Antibody replacements against ribosomal protein L6

How can an antibody grip a protein surface where small nonpolar side chains lie among charged ones and exposed backbone? It has to cover the greasy parts while leaving the polar groups a partner or access to water. That is the problem posed by this site, made of strands and their connecting loops, on the bacterial 50S ribosomal protein L6. Nothing here has been assayed: all structures and effects on binding are computed predictions.

Target sequence: MTPRLEITHTGYRAVLAGKKLQLALGFSHPIEIDPPAGITFTVETPQKLKVSGVDKEVVGEVAAKIRALRVPDPYKAKGVKYAGEYIRRKAGKAGKVGAAKA

Starting antibody Fv: VH: EVQLVESGGGLIQPGGSLRLSCAASGLTFGGSVMSWVRQAPGKGLEWVSVITLVGSTNYADSVKGRFTISRDNSKNTLYLQMNSLRAEDTAVYYCARKDYPLVSWGQGTLVTVSS VL: DIQMTQSPSSLSASVGDRVTITCQASQDIENFLNWYQQKPGKAPKLLIYDATKLQTGVPSRFSGSGSGTDFTFTISSLQPEDIATYYCQQTYDESFTFGQGTRLEIK

This is the structural model for those sequences.
């Protein structure tokens, strides 16, 4: 299985610089990730990327590390999620149901 | 659709300096990998320089120390500062924007280095 | 730097012919390879990315194959509008080197 990751905010983005993945996730500095041996990054759109490789455990670990860079906030759901991941939303003082996916 | 327009080319004497500009329109400029690629008359494409999302830069060996790539996101503009120009720098200079898998190119601007 | 060696440097073929251009990298670049078409007086146009993937809007007669160090670009049935110079480019590291180009002419 090749995990896909989605960025849930159009102000955030993923790009490739050579084989390296670069991410703008709303921090003061963008993030650069070198692919470990046997791992390839693909960016399908600035908000959709894939982690590919022959070793599924390493692929899963790398995908999890990327998701952990900005876990979606339960109030605004901004961040990095797995494709198809459900993000449980909390009702905030100003907020109602947002764009959550199962 | 991204449109890229290069400008600043012209005739310059060896040893001179010139600054090329590449103005982007249609999409947000920041958050991309941008490159300069040149093509001498009748010759092939030669990659010159890159600036990445994180601000890292790289240069072809033939231009290291003489050329500087930079960008101004507030003006949606990429620059190439060319110093100590030589006859072999004569080329059409293209800017390119990589939004993997897409690559967009400008129309090019001619730089001629001649006495 | 990663060197890209393209072959042949030029070729001439008839409409309807199958055309093959090769590109060899000086080291393993996985599938990080693009193919471009450049018509005279125009900027290059991306045809193939990641060695084998056809760019949106590019006719299906164009294809790419290979991985590692040896790559092939194919036009299955040459058309008059395919007169151009073709380039491979490695996208594996941040030096983005091009092959020297293949000039394609139609008899």

H: marks heavy-chain residues and L: light-chain residues, while those without a prefix belong to the target. Numbering runs sequentially along each chain. Each mutant is made from the best design so far and compared with it.

1. Should H:Ser56→Tyr go into an affinity-maturation round? No, it is predicted to undermine binding severely. The serine, in CDR-H2, only grazes Gln22, and with tyrosine no reliable pose emerges. A large ring may not fit at this edge of the interface, though there are no dependable new contacts to confirm that. Serine stays.

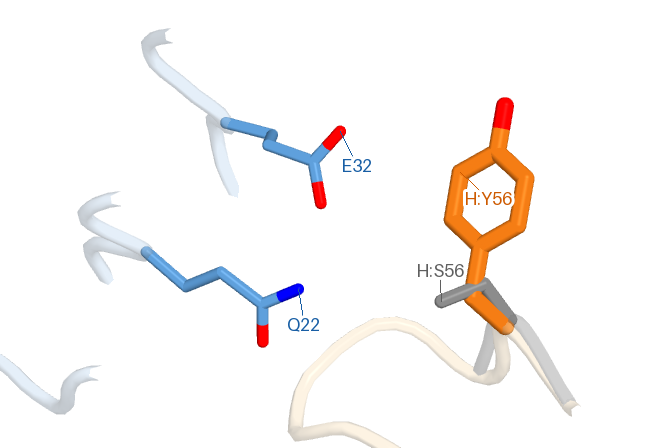
H:Ser56→Tyr near Gln22 and Glu32, with the mutant laid onto the earlier pose; in all close-ups the old side chain is gray, the new one orange and the target's residues blue. In every panel, a dashed line is a polar contact in that particular model; the description keeps to bonds found in a majority of the models.

2. Does H:Tyr100→Met sacrifice predicted binding strength? No, it improves greatly. The CDR-H3 tyrosine rests against Thr42 and Val43, whereas methionine lies against Val15, Leu16 and Val43. H:Val33 and H:Lys98 now reach Val15 too, and H:Lys98 gains a hydrogen bond to the Leu16 backbone. Removing the rigid ring probably lets the loop settle closer to this nonpolar strand. The methionine is carried forward.

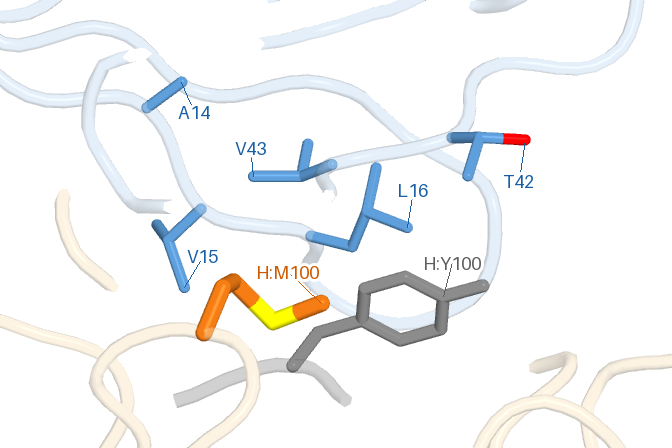
H:Tyr100→Met beside Val15, Leu16, Thr42 and Val43.

3. Would the L:Glu94→Arg mutant bind more weakly or more strongly? More weakly, the model suggests. The CDR-L3 glutamate sits near the like-charged Glu32, so reversing its charge looks attractive, but it also packs against Ala17. Arginine forms no salt bridge and only brushes Ala17 and Gly18, while H:Gly31 loses its backbone hydrogen bond to Arg13. The lost fit seems to outweigh any relief from repulsion, and glutamate remains.

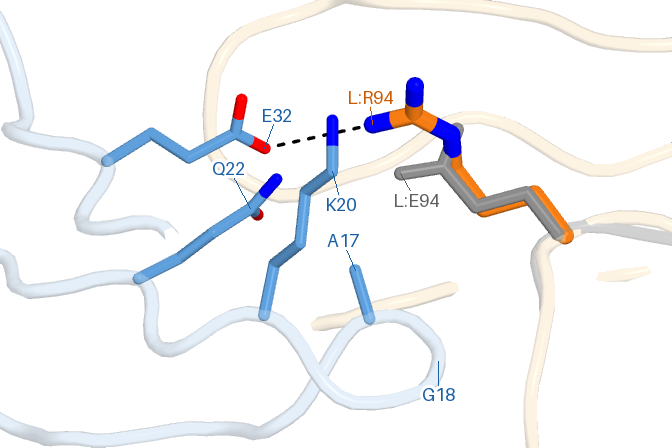
L:Glu94→Arg with Ala17, Gly18, Lys20 and Glu32.

4. Does L:Tyr92→Pro disrupt the modelled association? Yes, badly. This CDR-L3 tyrosine holds Lys19 through packing, a backbone-to-backbone hydrogen bond and further hydrogen bonding. The proline mutant cannot be placed with confidence. Proline lacks both the aromatic ring and a backbone NH, and it restricts the loop's shape, any of which could undo that grip. Tyrosine is kept.

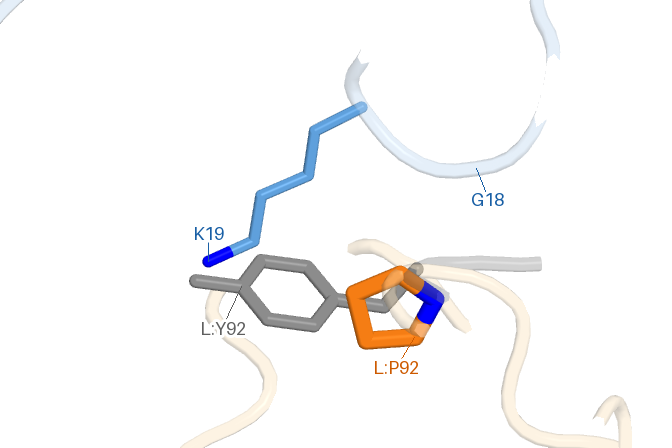
L:Tyr92→Pro next to Gly18 and Lys19.

5. Does H:Ser32→Thr belong in a maturation round? Yes, it is expected to boost binding. The CDR-H1 serine has no consistent contact with the target, and threonine just reaches Val15. Its extra methyl group may add a little nonpolar cover or steady the loop, although so faint a contact hardly explains the gain. This mutant becomes the best design so far.

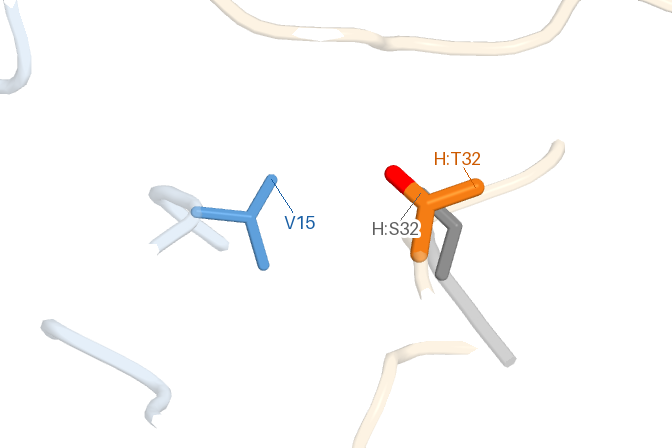
H:Ser32→Thr beside Val15.

6. Does H:Leu53→Phe cost binding strength? Yes, a great deal in the prediction. Both side chains at this CDR-H2 position touch Val15, Gln22, Leu23, Ala24 and Pro30, and the backbone hydrogen bond to Gln22 persists. Elsewhere, L:Phe32 picks up Gly18, but H:Gly31 loses its bond to Arg13 and H:Lys98 lets go of both Val15 and Leu16. The larger ring may prop the heavy chain away from its other partners. Leucine stays.

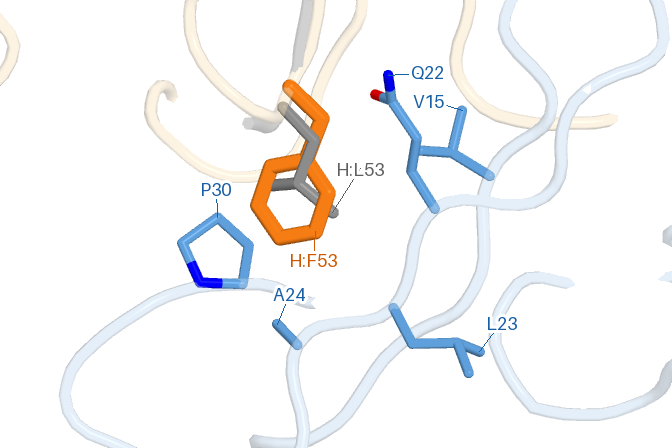
H:Leu53→Phe among Val15, Gln22, Leu23, Ala24 and Pro30.

7. Would H:Val54→Ile, L:Phe32→Trp and L:Asp93→Ile together make binding weaker or stronger? Much weaker, by the computation. H:Ile54 keeps valine's contacts with Gln22, Pro30 and Glu32, and L:Ile93 skims Gly18 as aspartate does. In CDR-L1, tryptophan retains Lys19 but trades Thr40 for Leu16. The hydrogen bonds from L:Glu30 to Thr40 and H:Gly31 to Arg13 disappear, as does a repulsion between L:Lys53 and Lys50. Added bulk may shift the fit, but no single replacement can be blamed, and none is kept.

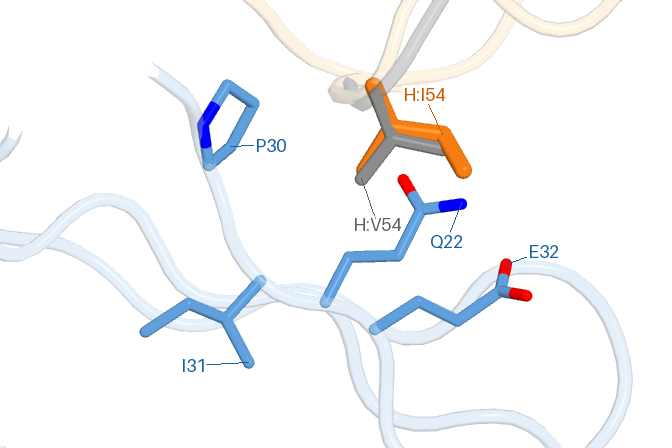
H:Val54→Ile, one of this mutant's replacements, with Gln22, Pro30, Ile31 and Glu32.

8. Does H:Met100→Thr disturb the association? No, it is predicted to be about the same. Threonine keeps Val43 but gives up methionine's contacts with Val15 and Leu16, and L:Lys53 is no longer close to Lys50. Since the shorter side chain does as well, the earlier gain here may owe more to removing tyrosine than to methionine's reach. The best design so far still carries methionine.

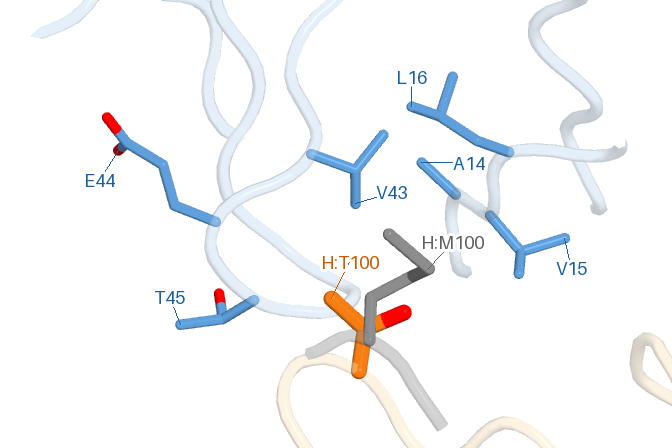
H:Met100→Thr near Val15, Leu16 and Val43.

9. Is H:Lys98→Trp worth taking into maturation? No, it appears to reduce binding in the model. The CDR-H3 lysine packs against Val15 and hydrogen-bonds to the Leu16 backbone, while tryptophan scarcely meets Leu16. H:Asp99 gains Val15 and H:Leu102 gains Pro46, but H:Met100 loses Val15 and Leu16, and H:Leu53 loses Leu23. A slender chain with a polar tip seems to suit this strand better than a broad ring, so lysine remains.

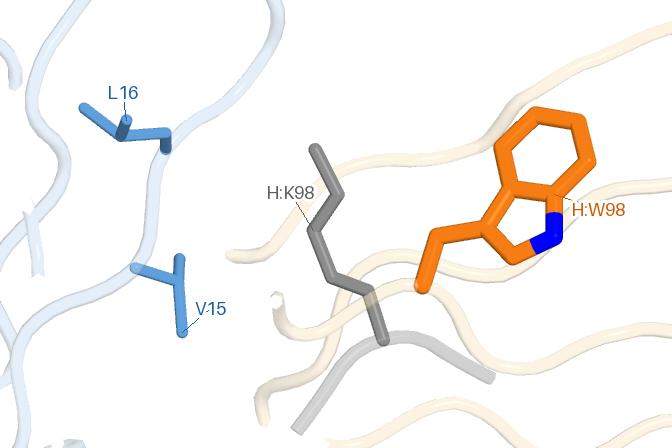
H:Lys98→Trp beside Val15 and Leu16.

10. Does L:Phe32→Ser give up binding strength? Yes, the predicted loss is large. The phenylalanine lies against Lys19 and Thr40, and the serine mutant yields no trustworthy pose. An aromatic face can cover the hydrocarbon part of a lysine and the methyl of a threonine, which serine is probably too small and polar to do. Phenylalanine is retained.

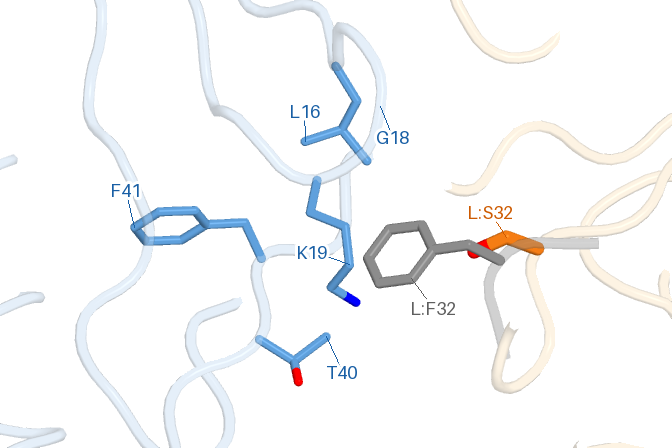
L:Phe32→Ser with Leu16, Gly18, Lys19 and Thr40.

11. Would a mutant with H:Leu53→Gly, L:Lys53→Arg and L:Tyr92→His bind more loosely or more tightly? Far more loosely, the model indicates, and its pose is uncertain. Glycine removes the side chain that spans the patch from Val15 to Pro30, and histidine puts a smaller ring at the position that holds Lys19. Arginine preserves the CDR-L2 positive charge that lay near Lys50. The first two are plausible causes, but their effects cannot be separated. All three are dropped.

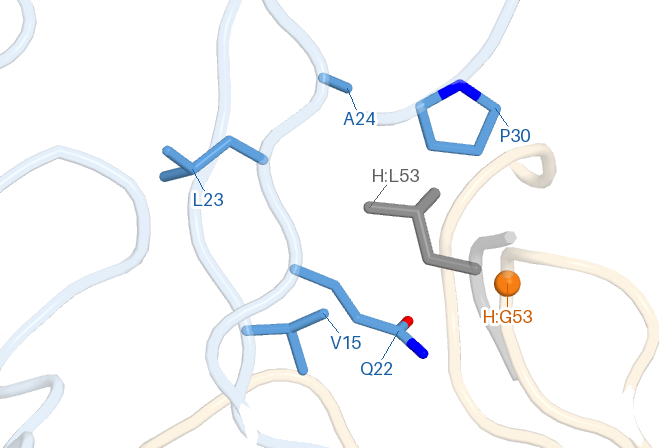
H:Leu53→Gly, from this mutant, among Val15, Gln22, Leu23, Ala24 and Pro30.

12. Do H:Met100→Thr, L:Asp93→Asn and L:Phe96→Tyr disrupt the association? No, together they are predicted to promote it. Threonine again keeps only Val43, and asparagine touches Gly18 as lightly as aspartate. L:Phe96 in CDR-L3 by now only grazes Gly18, whereas tyrosine hydrogen-bonds to its backbone, which a glycine leaves accessible. Threonine alone made little difference, pointing to the light-chain pair. The new bond is an appealing explanation, but tyrosine is not tested by itself. All three are carried forward.

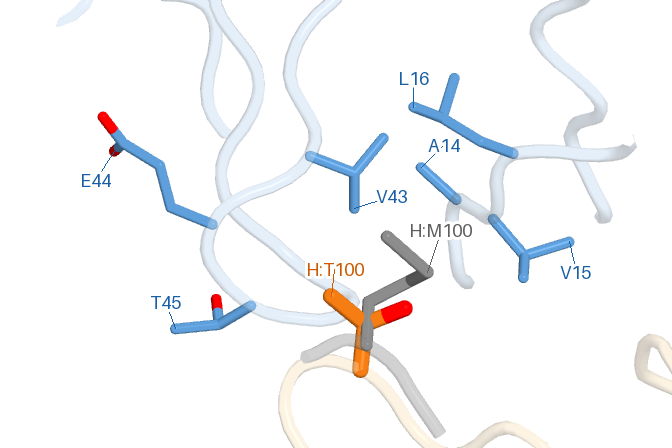
H:Met100→Thr, as part of this combination, near Val15, Leu16 and Val43.

13. Should H:Val54→His join a maturation round? No, it is expected to weaken binding sharply. The CDR-H2 valine packs against Gln22, Pro30 and Glu32. Histidine keeps the backbone hydrogen bond to Gln22 and adds a bond to the Pro30 backbone, but loses that packing, and H:Lys98 slips off Val15. A new polar contact apparently cannot make up for a close nonpolar fit. Valine stays.

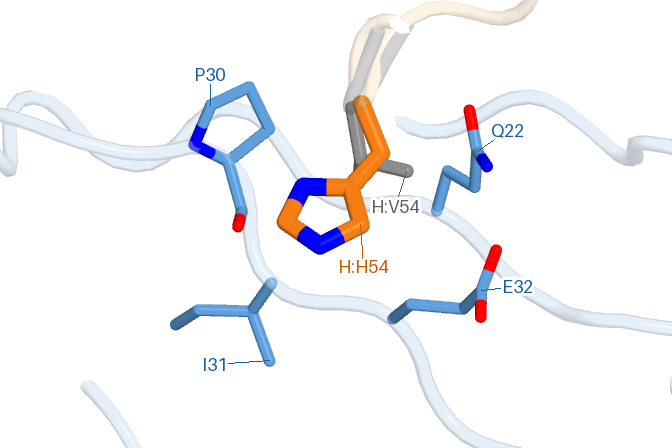
H:Val54→His beside Gln22, Pro30, Ile31 and Glu32.

14. Do H:Val54→Thr, L:Asn93→Ser and L:Tyr96→His sacrifice strength? Yes, computed binding falls steeply. Threonine, shaped like valine but polar, adds a hydrogen bond to Gln22 and loses Pro30 and Glu32. Serine brushes Gly18 as asparagine does, while the shorter histidine lacks tyrosine's bond to the Gly18 backbone. L:Glu94 also comes away from Ala17. Losses on either chain could be responsible, and the set is discarded.

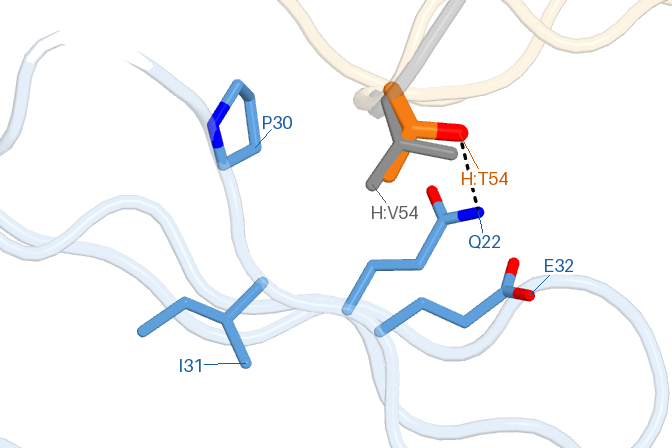
H:Val54→Thr, from this mutant, with Gln22, Pro30, Ile31 and Glu32.

15. Would H:Lys98→Tyr, H:Thr100→Gly and L:Glu30→Phe leave binding weaker or stronger? Very much weaker, according to the prediction, with no dependable pose. The original residues supply the contacts with Val15 and the Leu16 backbone, the packing on Val43, and a CDR-L1 hydrogen bond to Thr40, respectively. Another ring at H:98 may fit poorly, as tryptophan seemed to, but the other two replacements could matter as much. None is adopted.

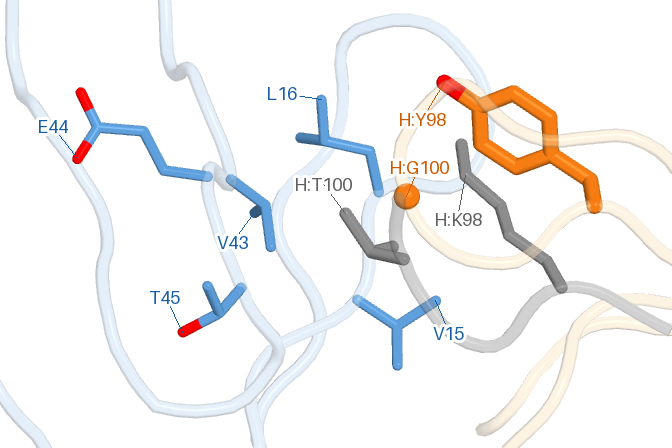
H:Lys98→Tyr and H:Thr100→Gly near Val15, Leu16 and Val43.

16. Do H:Gly31→His, H:Leu53→Val and L:Glu30→Leu upset the modelled association? Yes, severely, and the antibody takes a different pose. In CDR-H1, glycine only skims Arg13, whereas histidine lies against Phe27, His29 and Ile31 and hydrogen-bonds to His29. H:Val53 meets Ile31 and Leu69 instead of leucine's usual patch, and L:Leu30 grazes Gly18 with no bond to Thr40. These contacts reflect the whole antibody moving, so they say little about each replacement. The best design so far is unchanged.

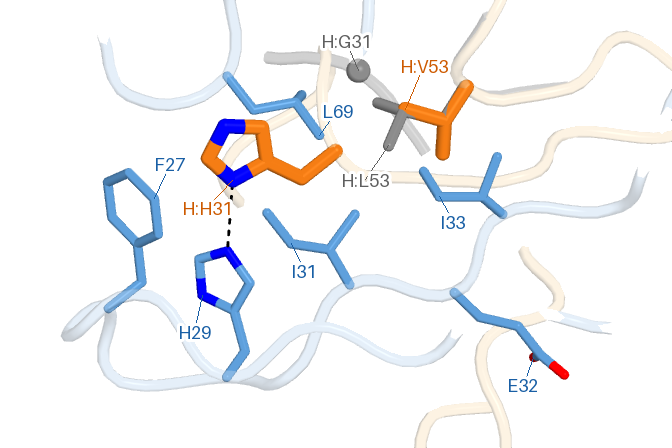
H:Leu53→Val and H:Gly31→His near Phe27, His29, Ile31 and Leu69, with the old binder laid onto the new pose.

The overall best is mutant 12, which differs from the start by H:Ser32→Thr, H:Tyr100→Thr, L:Asp93→Asn and L:Phe96→Tyr. It is predicted to bind far better than the starting antibody, with a confidently modelled interface.

Final sequence: VH: EVQLVESGGGLIQPGGSLRLSCAASGLTFGGTVMSWVRQAPGKGLEWVSVITLVGSTNYADSVKGRFTISRDNSKNTLYLQMNSLRAEDTAVYYCARKDTPLVSWGQGTLVTVSS VL: DIQMTQSPSSLSASVGDRVTITCQASQDIENFLNWYQQKPGKAPKLLIYDATKLQTGVPSRFSGSGSGTDFTFTISSLQPEDIATYYCQQTYNESYTFGQGTRLEIK

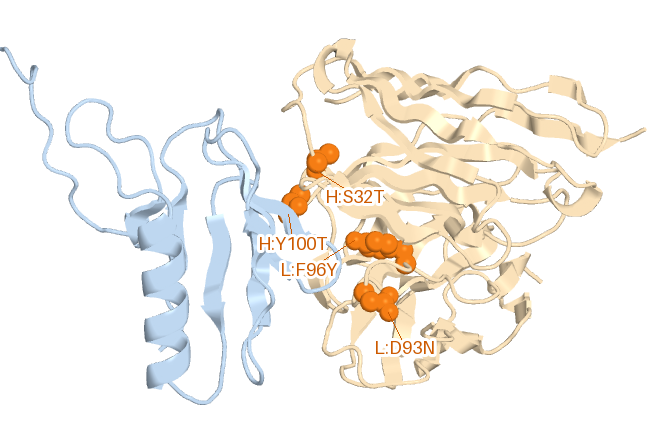
The final complex, with the target pale blue, the binder pale orange and the side chains that differ from the start as orange spheres.

What, then, does this target want? The predictions favor compact nonpolar side chains in CDR-H2: H:Leu53 across the patch from Val15 to Pro30, and H:Val54 against Gln22, Pro30 and Glu32, both with backbone bonds to Gln22. In CDR-H3 they favor slender H:Lys98 at Val15 and Leu16, and threonine or methionine rather than tyrosine at H:100, beside Val43. Threonine is preferred to serine at H:32. The salt bridge from H:Asp99 to Arg13 is present at both start and finish, though never tested by replacement.

On the light chain, the predictions favor aromatic L:Phe32 and L:Tyr92 around Lys19, and L:Glu94 against Ala17 despite the nearby negative charge. L:Tyr96 bonding to Gly18 and L:Glu30 bonding to Thr40 also look useful, though the evidence comes only from combined replacements. The changes to avoid are large rings at H:53, H:56 and H:98, polar side chains at H:54, arginine at L:94, and anything that strips the aromatic cover from Lys19.